How a nanobody grips a DUF6970 domain-containing protein: questions and answers

What does a binder need when the surface it must hold is neither plainly greasy nor plainly polar? The target here is a DUF6970 domain-containing protein from Bacteroidota, and the site mixes apolar and aromatic side chains with polar groups and exposed backbone. The binder is a nanobody, a single antibody domain that reaches the target mainly through three loops, CDR1 to CDR3. Every structure and every binding outcome below is computed; none has been measured.

Target sequence: MKPWSFITVLSLLVVISCKKEDGLPKDIPDCLRQTIETAKQNEYGIEEVVEYEYQGQIVYAHTPSSKIADAATPIYDVTCNYVCSVGGFGGPMISQCNGENFFDKAIKKRVIWTR
Starting nanobody, the first parent sequence: QVQLVESGGGLVQAGGSLRLSCAASGITFSINEMGWYRQAPGKERELVAGIYVGSGTTYYADSVKGRFTISRDNAKNTVYLQMNSLKPEDTAVYYCAARLFGPDIREYWGQGTQVTVSS

Structure prediction before any mutation:
């Protein structure tokens, strides 16, 4: 019986994660990539996108420009659906994250993009 | 083009009431929050009240808690500020603000409405 050349199981699904030509990681959601490309065209909006782990999920905080008074930081999931936000017109301690401070509970993973 | 139009300002005696309205039009992103700021002569603009449109969570400056109530009508993209037990210290230009979340963060301001509370 000839050895099964499907020892090709070793042909490994090596997922090589590196940055695309836009300087962003390859392993971010496509919708987030589009959001960042849009943000680059508007100096007066999102300043930074930061990846966090929050409640067992990967989420993305969209840090607002310091030029926006009382700005909120919205938090989005990997499908770019709104999760919650911290801050806003009510000040930096106002929370839509079930009354908890997102930045106290979430684990910062990496900065995806900064202006 | 996004526009915020305030109405309902005016002159009222201390202890009286006014109801401000702010209608938003030309919306191309989802409104995340709307609120009211005020600015008295010689003072910085300060928060009065705000509301998160999705959750309905409200917040108030300490100086107005228990006297002012913010509410919204989602069908009209309109927020209201019910101002009761008005004091001379509430005299200011009141500005509506909206913050929109979408592919970016945008904020818009109305032109303001004068509220004058006489002794």
């Amino acid at each position: 019986m000839k050895p099964w050349s499907f020892i090709t199981v070793l042909s490994l699904l090596v997922v090589i994660s590196c940055k695309k030509e836009d300087g962003l990681p390859k392993d971010i959601p496509d919708c987030l990539r589009q959001t960042i490309e849009t943000a680059k065209q508007n100096e007066y909006g999102i300043e930074e996108v930061v990846e966090y782990e929050y409640q067992g999920q990967i989420v993305y905080a969209h840090t607002p420009s310091s030029k926006i008074a009382d700005a909120a930081t919205p938090i989005y999931d990997v499908t770019c659906n709104y999760v919650c936000s911290v801050g806003g017109f009510g000040g930096p301690m106002i929370s839509q994250c079930n009354g908890e401070n997102f930045f106290d509970k979430a684990i910062k993973k990496r900065v995806i993009w900064t202006r | 083009q996004v526009q915020l139009v305030e109405s309902g300002g005016g002159l009222v005696q201390a202890g009286g009431s006014l109801r401000l309205s702010c209608a938003a039009s030309g919306i191309t992103f989802s409104i995340n929050e709307m609120g009211w700021y005020r600015q008295a002569p010689g003072k910085e603009r300060e928060l009065v009240a705000g509301i998160y449109v999705g959750s309905g969570t409200t917040y108030y400056a300490d100086s107005v808690k228990g006297r002012f109530t913010i509410s919204r009508d989602n069908a009209k993209n309109t927020v209201y500020l019910q101002m009761n037990s008005l004091k001379p210290e509430d005299t200011a230009v009141y500005y509506c603000a909206a913050r929109l979340f979408g592919p970016d963060i945008r904020e818009y301001w109305g032109q303001g409405t004068q509220v004058t509370v006489s002794s």

Residues are numbered sequentially along each chain. In the starting model, the binder's Tyr37, Leu47, Tyr59 and Ala97 all lie against the target's Phe89. Its Glu33 hydrogen-bonds to the backbone of Phe89, and its Asp104 to the target's Asn42 and the backbone of Ile46. Its Ile105 sits among the target's Ile46, Pro64, Ile68 and Pro74. Each trial below alters the parent sequence, the best design so far.

1. I'm planning to introduce p.Asn32Arg plus p.Arg99Ile, in CDR1 and CDR3. What happens to binding? Prediction: binding decreases, and the parent sequence stays. Asn32 only grazes the target's Tyr82 and Ser85, but Arg99 hydrogen-bonds to the backbone of Ala69 and Asp70 and lies against Phe89. The variant's placement is unreliable, so its new contacts cannot be read. Losing Arg99's hydrogen bonds may contribute, since isoleucine's side chain cannot make them.

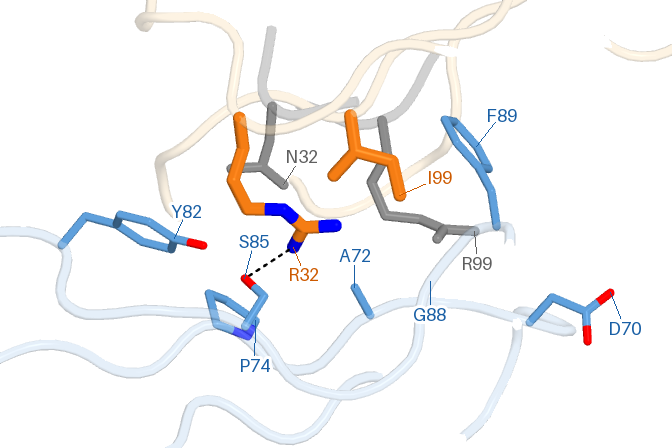
Close-up of p.Asn32Arg and p.Arg99Ile near the target's Asp70, Tyr82 and Phe89, with the old side chains gray, the new ones orange and the target's residues blue. Dashes in these pictures mark polar contacts in a single prediction; the description keeps to bonds found in a majority of the models.

2. Predict the direction in which p.Glu33Lys plus p.Phe101Arg plus p.Arg106Ser, one edit in CDR1 and two in CDR3, shifts affinity for the target. Prediction: downward; affinity likely drops, and the parent sequence stays. Glu33 hydrogen-bonds to the backbone of the target's Phe89 and packs beside Gly88 and Phe89. Phe101 rests on Ala72 and Pro74, while Arg106 just brushes Asn42. No trustworthy pose emerges for the variant. One plausible factor is charge: lysine reverses it at 33, and arginine brings it to an apolar spot at 101.

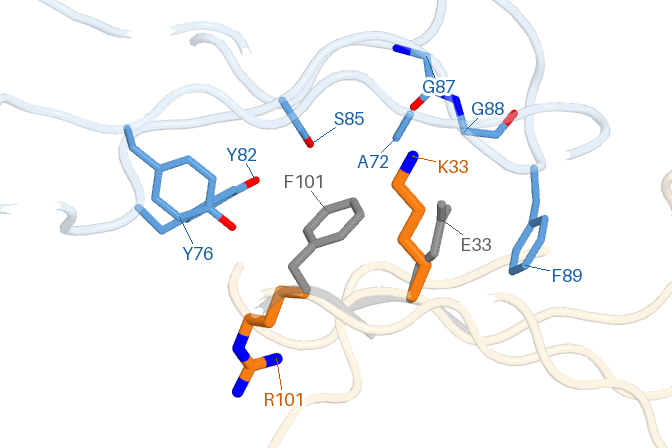
Close-up of p.Glu33Lys and p.Phe101Arg, laid onto the earlier design's pose, near the target's Ala72, Tyr82 and Phe89.

3. Is the effect of p.Glu107Leu, in CDR3, on affinity positive, negative, or null? Prediction: positive, and the edit joins the parent sequence. Glu107 packs on the target's Ile68; Leu107 packs on Phe89 instead. Nearby, Gly102's backbone gains a hydrogen bond to Tyr76, while Phe101 loses Ala72 and Pro74 and Asp104 loses its hydrogen bond to Asn42. The likely benefit is swapping a charged side chain for a greasy one beside apolar neighbours. As the only edit, it takes the credit.

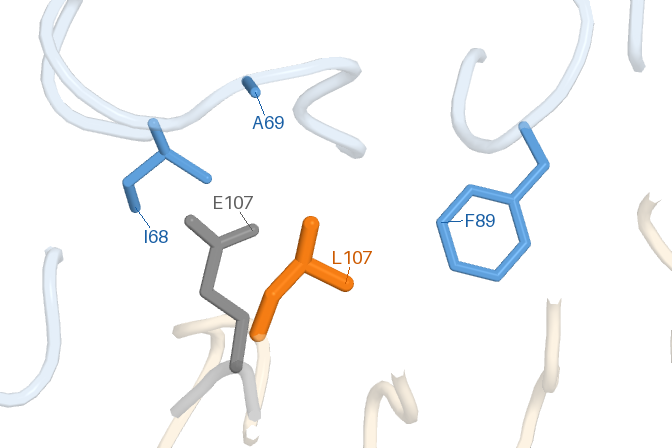
Close-up of p.Glu107Leu near the target's Ile68, Ala69 and Phe89.

4. Characterise the effect of p.Gly35Ser plus p.Tyr59Phe, in CDR1 and CDR2, on binding to the target. Prediction: unfavourable; binding suffers badly, and the parent sequence stays. Gly35 has only a slight contact with the target's Phe89, whereas Tyr59 packs on Phe89 and Gly90. The edits are small, one adding a hydroxyl and the other removing one, and the variant has no dependable pose. The contacts do not explain so large a drop.

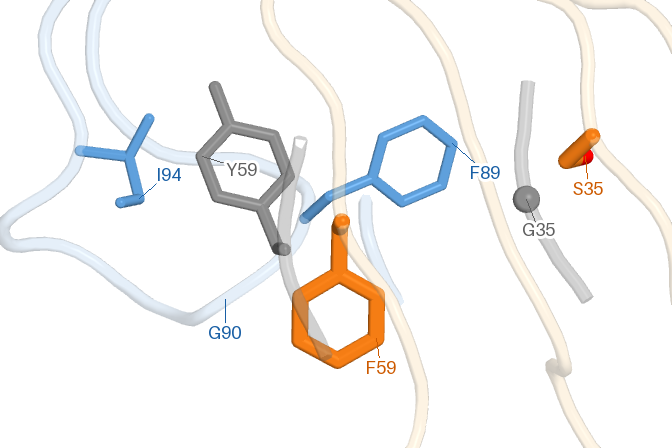
Close-up of p.Gly35Ser and p.Tyr59Phe near the target's Phe89, Gly90 and Ile94.

5. Would the p.Tyr52Phe plus p.Arg99Phe variant, edited in CDR2 and CDR3, bind the target less well than the parent sequence? Prediction: no, it would bind better, and both edits are carried forward. Phe52 keeps Tyr52's packing on the target's Ile94 and Gln96 but gives up a hydrogen bond to the backbone of Gly87. Arg99 hydrogen-bonds to the backbone of Asp70 and packs on Ala72; Phe99 packs on Ile68, Ala71, Ala72 and Phe89. That wider apolar contact plausibly repays the lost hydrogen bonds, though the two edits are not tested apart.

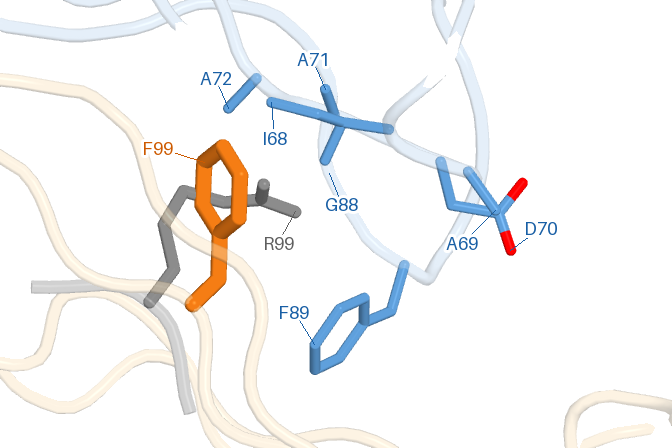
Close-up of p.Arg99Phe near the target's Ile68, Ala71, Ala72 and Phe89.

6. Would p.Gly35Trp plus p.Asp104Ser, in CDR1 and CDR3, be a step backward for this binder? Prediction: yes, binding worsens sharply, and the parent sequence stays. Gly35 barely meets the target's Phe89. Asp104 does more: it packs on Ala39 and Gly45 and hydrogen-bonds to Asn42 and to the backbone of Ile46. The variant cannot be placed with confidence. Tryptophan's bulk at 35 and serine's shorter, uncharged side chain at 104 could each do harm, and the trial does not separate them.

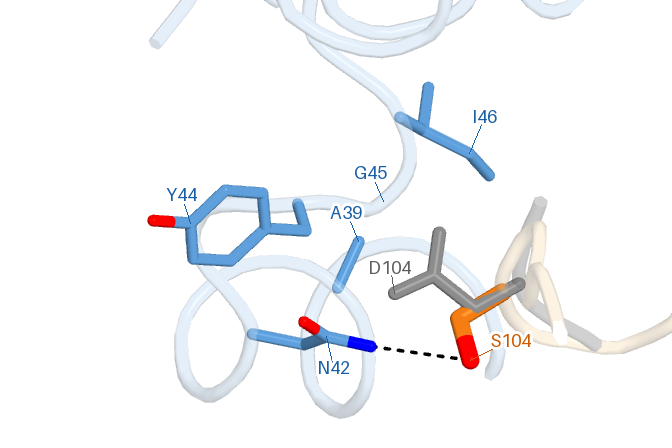
Close-up of p.Asp104Ser near the target's Ala39, Asn42 and Ile46.

7. I'm planning to introduce p.Ser55Gln plus p.Asp104Phe plus p.Ile105Trp, one edit in CDR2 and two in CDR3. What happens to binding? Prediction: binding decreases by a wide margin, and the parent sequence stays. Ser55 hydrogen-bonds to the target's Gln96, and Asp104 still holds Asn42 and the backbone of Ile46. Ile105 packs among Ile46, His62, Pro64, Ile68 and Pro74. The new pose is too uncertain to show what replaces these contacts. All three side chains grow, so crowding is a reasonable suspicion.

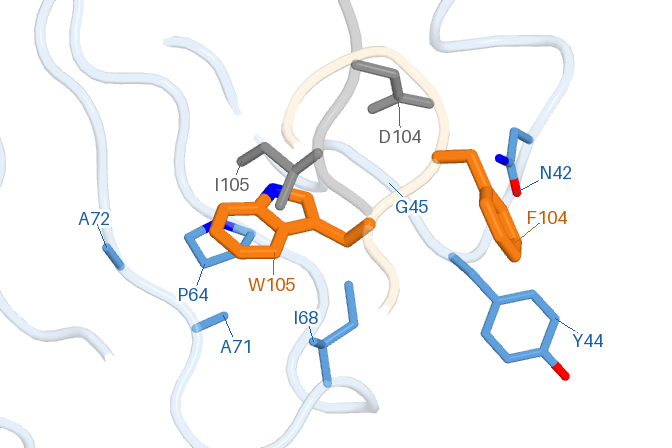
Close-up of p.Asp104Phe and p.Ile105Trp near the target's Asn42, Pro64 and Ile68.

8. Predict the direction in which p.Ala98Val plus p.Phe99Trp, neighbours in CDR3, shifts affinity for the target. Prediction: downward; affinity likely drops a long way, and the parent sequence stays. Val98, like Ala98, only skims the target's Phe89. Trp99 keeps Ile68, Ala71 and Phe89, trades Ala72 for Asp70, and adds a hydrogen bond to the backbone of Asp70. Elsewhere, Arg106 loses its hydrogen bond to Asn42 and Leu107 its packing on Ile68. The larger side chains may disturb the loop at a cost the new hydrogen bond does not cover.

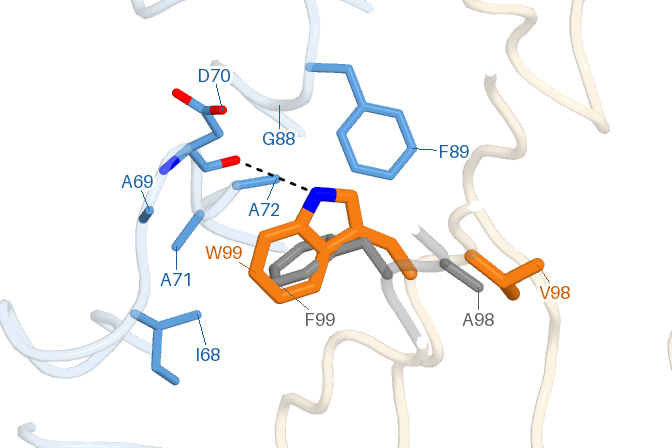
Close-up of p.Ala98Val and p.Phe99Trp near the target's Ile68, Asp70, Ala71 and Phe89.

9. Is the effect of p.Ser30Gly plus p.Asn32Leu, both in CDR1, on affinity positive, negative, or null? Prediction: positive, and both edits enter the parent sequence. Position 30 has no lasting target contact before or after. Asn32 merely grazes the target's Ala72, Tyr82 and Ser85, while Leu32 packs on Tyr82. Phe101 moves onto Tyr76, leaving Ala72 and Ser85, and Gly102's backbone again hydrogen-bonds to Tyr76. A greasy side chain probably suits the aromatic Tyr82 better than a polar one, although glycine's share is unknown.

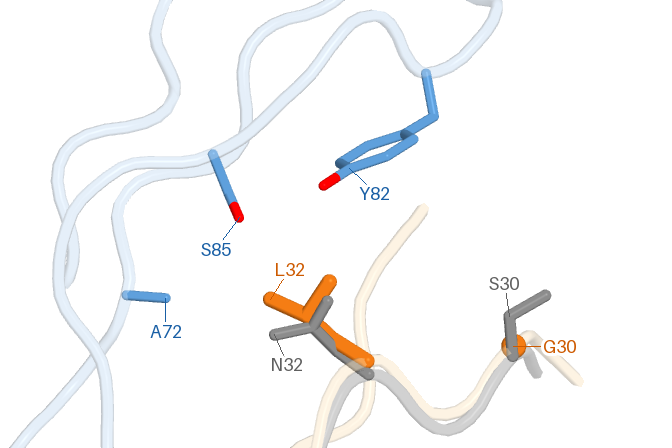
Close-up of p.Ser30Gly and p.Asn32Leu near the target's Ala72, Tyr82 and Ser85.

10. Characterise the effect of p.Phe99Tyr plus p.Pro103Asn, both in CDR3, on binding to the target. Prediction: unfavourable; binding suffers heavily, and the parent sequence stays. Tyr99 retains Phe99's packing on the target's Ile68, Ala71, Ala72 and Phe89 and adds a hydrogen bond to the backbone of Ala72. Asn103 hydrogen-bonds to Thr35, where Pro103 has only light contact. Against this, Phe101 loses Pro74 and Asp104 loses Ala39. These changes do not account for the size of the drop, a reminder that extra hydrogen bonds need not mean a better prediction.

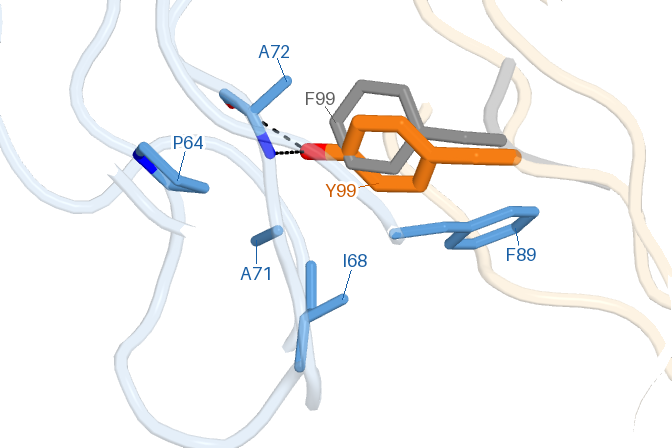
Close-up of p.Phe99Tyr near the target's Ile68, Ala71, Ala72 and Phe89.

11. Would the p.Phe52Gly plus p.Phe101Tyr plus p.Leu107Ala variant, edited in CDR2 and CDR3, bind the target less well than the parent sequence? Prediction: yes, far less well, and the parent sequence stays. Phe52 packs on the target's Ile94 and Gln96; Gly52 has no steady contact. Phe101 packs on Pro74, Tyr76 and Tyr82, but Tyr101 just touches Tyr76. Leu107 covers Ile68 and Phe89, and Ala107 only brushes Ile68. The likeliest common thread is lost apolar contact, with the shares unresolved.

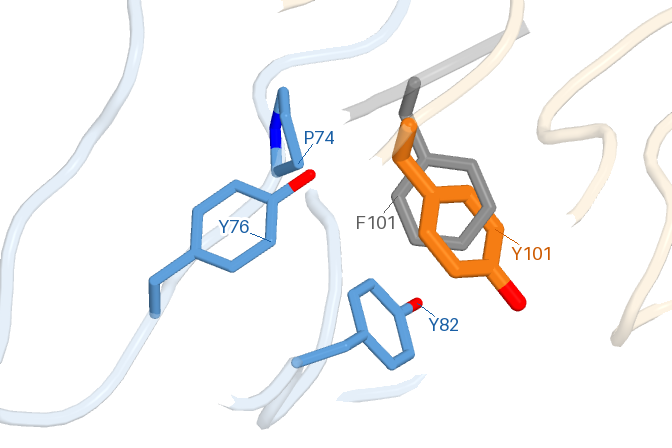
Close-up of p.Phe101Tyr near the target's Pro74, Tyr76 and Tyr82.

12. Would p.Phe52Ser plus p.Thr57Gln plus p.Phe101Trp, two edits in CDR2 and one in CDR3, be a step backward for this binder? Prediction: yes, binding worsens greatly, and the parent sequence stays. The edits disturb Phe52's packing on the target's Ile94 and Gln96 and Phe101's on Pro74, Tyr76 and Tyr82; Thr57 has only marginal contact with Gln96. The variant's pose is not dependable. Serine is small and polar where phenylalanine was packing, which may be part of the cost.

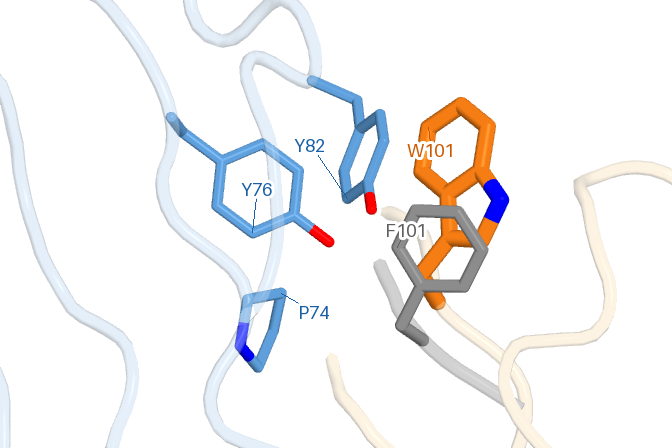
Close-up of p.Phe101Trp near the target's Pro74, Tyr76 and Tyr82.

13. I'm planning to introduce p.Ser55Asp plus p.Leu100Ile plus p.Leu107Thr, one edit in CDR2 and two in CDR3. What happens to binding? Prediction: binding stays about put, and the parent sequence is kept. Asp55 loses Ser55's hydrogen bond to the target's Gln96, and position 100 has no steady contact either way. Thr107 keeps Phe89 but drops Ile68. Phe101 and Ile105 both lose Pro74, Ile105 also loses His62, and Arg106 gains Tyr44. The contacts lean towards loss, so they do not explain the near tie.

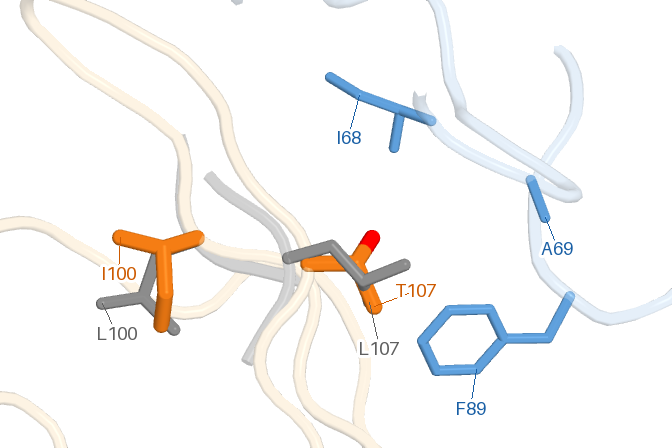
Close-up of p.Leu100Ile and p.Leu107Thr near the target's Ile68, Ala69 and Phe89.

14. Predict the direction in which p.Tyr59Asn plus p.Phe101Ile plus p.Arg106Lys, one edit in CDR2 and two in CDR3, shifts affinity for the target. Prediction: upward; affinity likely rises, and all three edits are carried forward. Asn59 keeps the target's Gly90 but leaves Phe89. Ile101 holds Pro74 and Tyr82 without Tyr76. Lys106 has no steady contact, whereas Arg106 hydrogen-bonds to the backbone of Tyr44. Contacts are mostly lost, so they do not explain the gain, and no single edit can claim it.

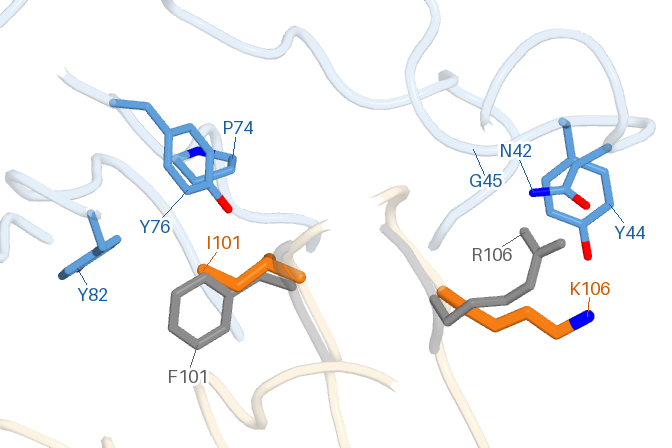
Close-up of p.Phe101Ile and p.Arg106Lys near the target's Tyr44, Pro74 and Tyr82.

15. Is the effect of p.Glu33Val plus p.Asn59Trp plus p.Phe99Met, one edit in each CDR, on affinity positive, negative, or null? Prediction: strongly negative, and the parent sequence stays. Glu33 hydrogen-bonds to the backbone of the target's Phe89 and packs on it, Asn59 packs on Gly90, and Phe99 covers Ile68, Ala71, Ala72 and Phe89. The variant yields no reliable pose. Valine's side chain cannot replace Glu33's hydrogen bond, which may be one cause among three.

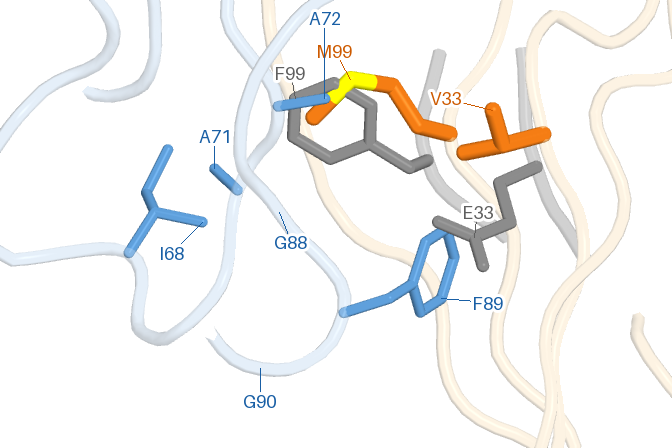
Close-up of p.Glu33Val and p.Phe99Met near the target's Ile68, Ala72 and Phe89.

16. Characterise the effect of p.Phe52Asp plus p.Gly102Phe, in CDR2 and CDR3, on binding to the target. Prediction: unfavourable; binding suffers severely, and the parent sequence stays. Phe52 packs on the target's Ile94 and Gln96, but Asp52 only skims Phe89. Phe102 lacks the backbone hydrogen bond that Gly102 makes to Tyr76. The whole binder shifts: Glu33 swaps the backbone of Phe89 for that of Ala72, Tyr37 swaps Asp70 for the backbone of Ala69, and Leu32 loses Tyr82. A charged side chain is probably a poor stand-in for phenylalanine at 52.

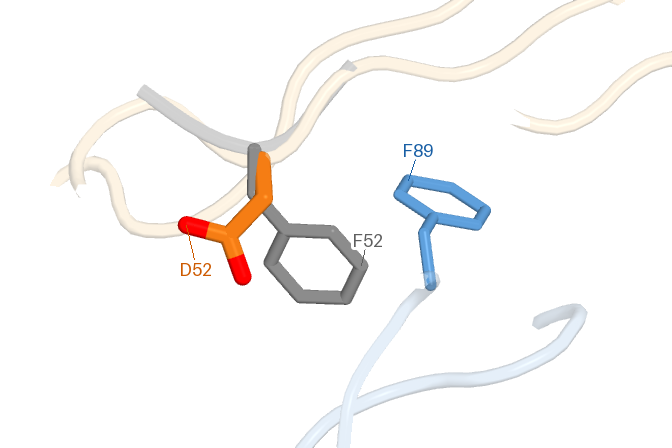
Close-up of p.Phe52Asp near the target's Phe89, with the old binder laid onto the new pose.

The parent sequence left standing after trial 14 is the overall best, predicted to bind far better than the start. It carries p.Ser30Gly, p.Asn32Leu, p.Tyr52Phe, p.Tyr59Asn, p.Arg99Phe, p.Phe101Ile, p.Arg106Lys and p.Glu107Leu.

Final nanobody: QVQLVESGGGLVQAGGSLRLSCAASGITFGILEMGWYRQAPGKERELVAGIFVGSGTTNYADSVKGRFTISRDNAKNTVYLQMNSLKPEDTAVYYCAAFLIGPDIKLYWGQGTQVTVSS

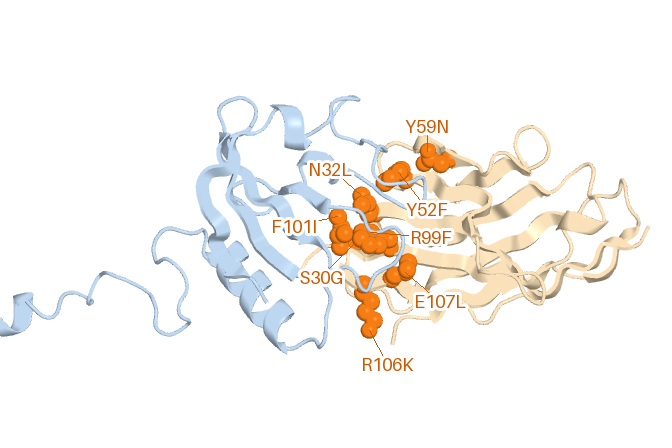
The whole final complex, with the target pale blue, the binder pale orange and the side chains that differ from the start shown as orange spheres.

What does this target want from a binder? The predictions favor apolar side chains around the target's Phe89, Ile68, Pro74 and Tyr82, held in place by a few polar anchors. Position 107 gives the clearest lesson, because leucine beats glutamate there on its own; threonine appears in a near tie and alanine in a sharp loss, both in mixed trials. At 99, phenylalanine is the favored choice, and isoleucine, tryptophan, tyrosine and methionine all appear in losing combinations. At 52, phenylalanine is favored, while glycine, serine and aspartate all come with large losses. Leucine at 32 and isoleucine at 101 belong to winning combinations, whereas arginine at either position belongs to a losing one.

Among the anchors, it seems prudent to keep Glu33 for the backbone of Phe89 and Asp104 for Asn42 and the backbone of Ile46, since every trial that replaces either one loses. Ile105, Gly35 and Gly102 also look best left alone, on thinner evidence. Position 59 tolerates asparagine in a winning trial, for reasons the contacts do not show. The predictions advise against putting charge at 52 or 101, enlarging several side chains at once, or trusting an added hydrogen bond to make up for disturbed packing. Most edits were tried together, so apart from leucine at 107 these are leads to test singly.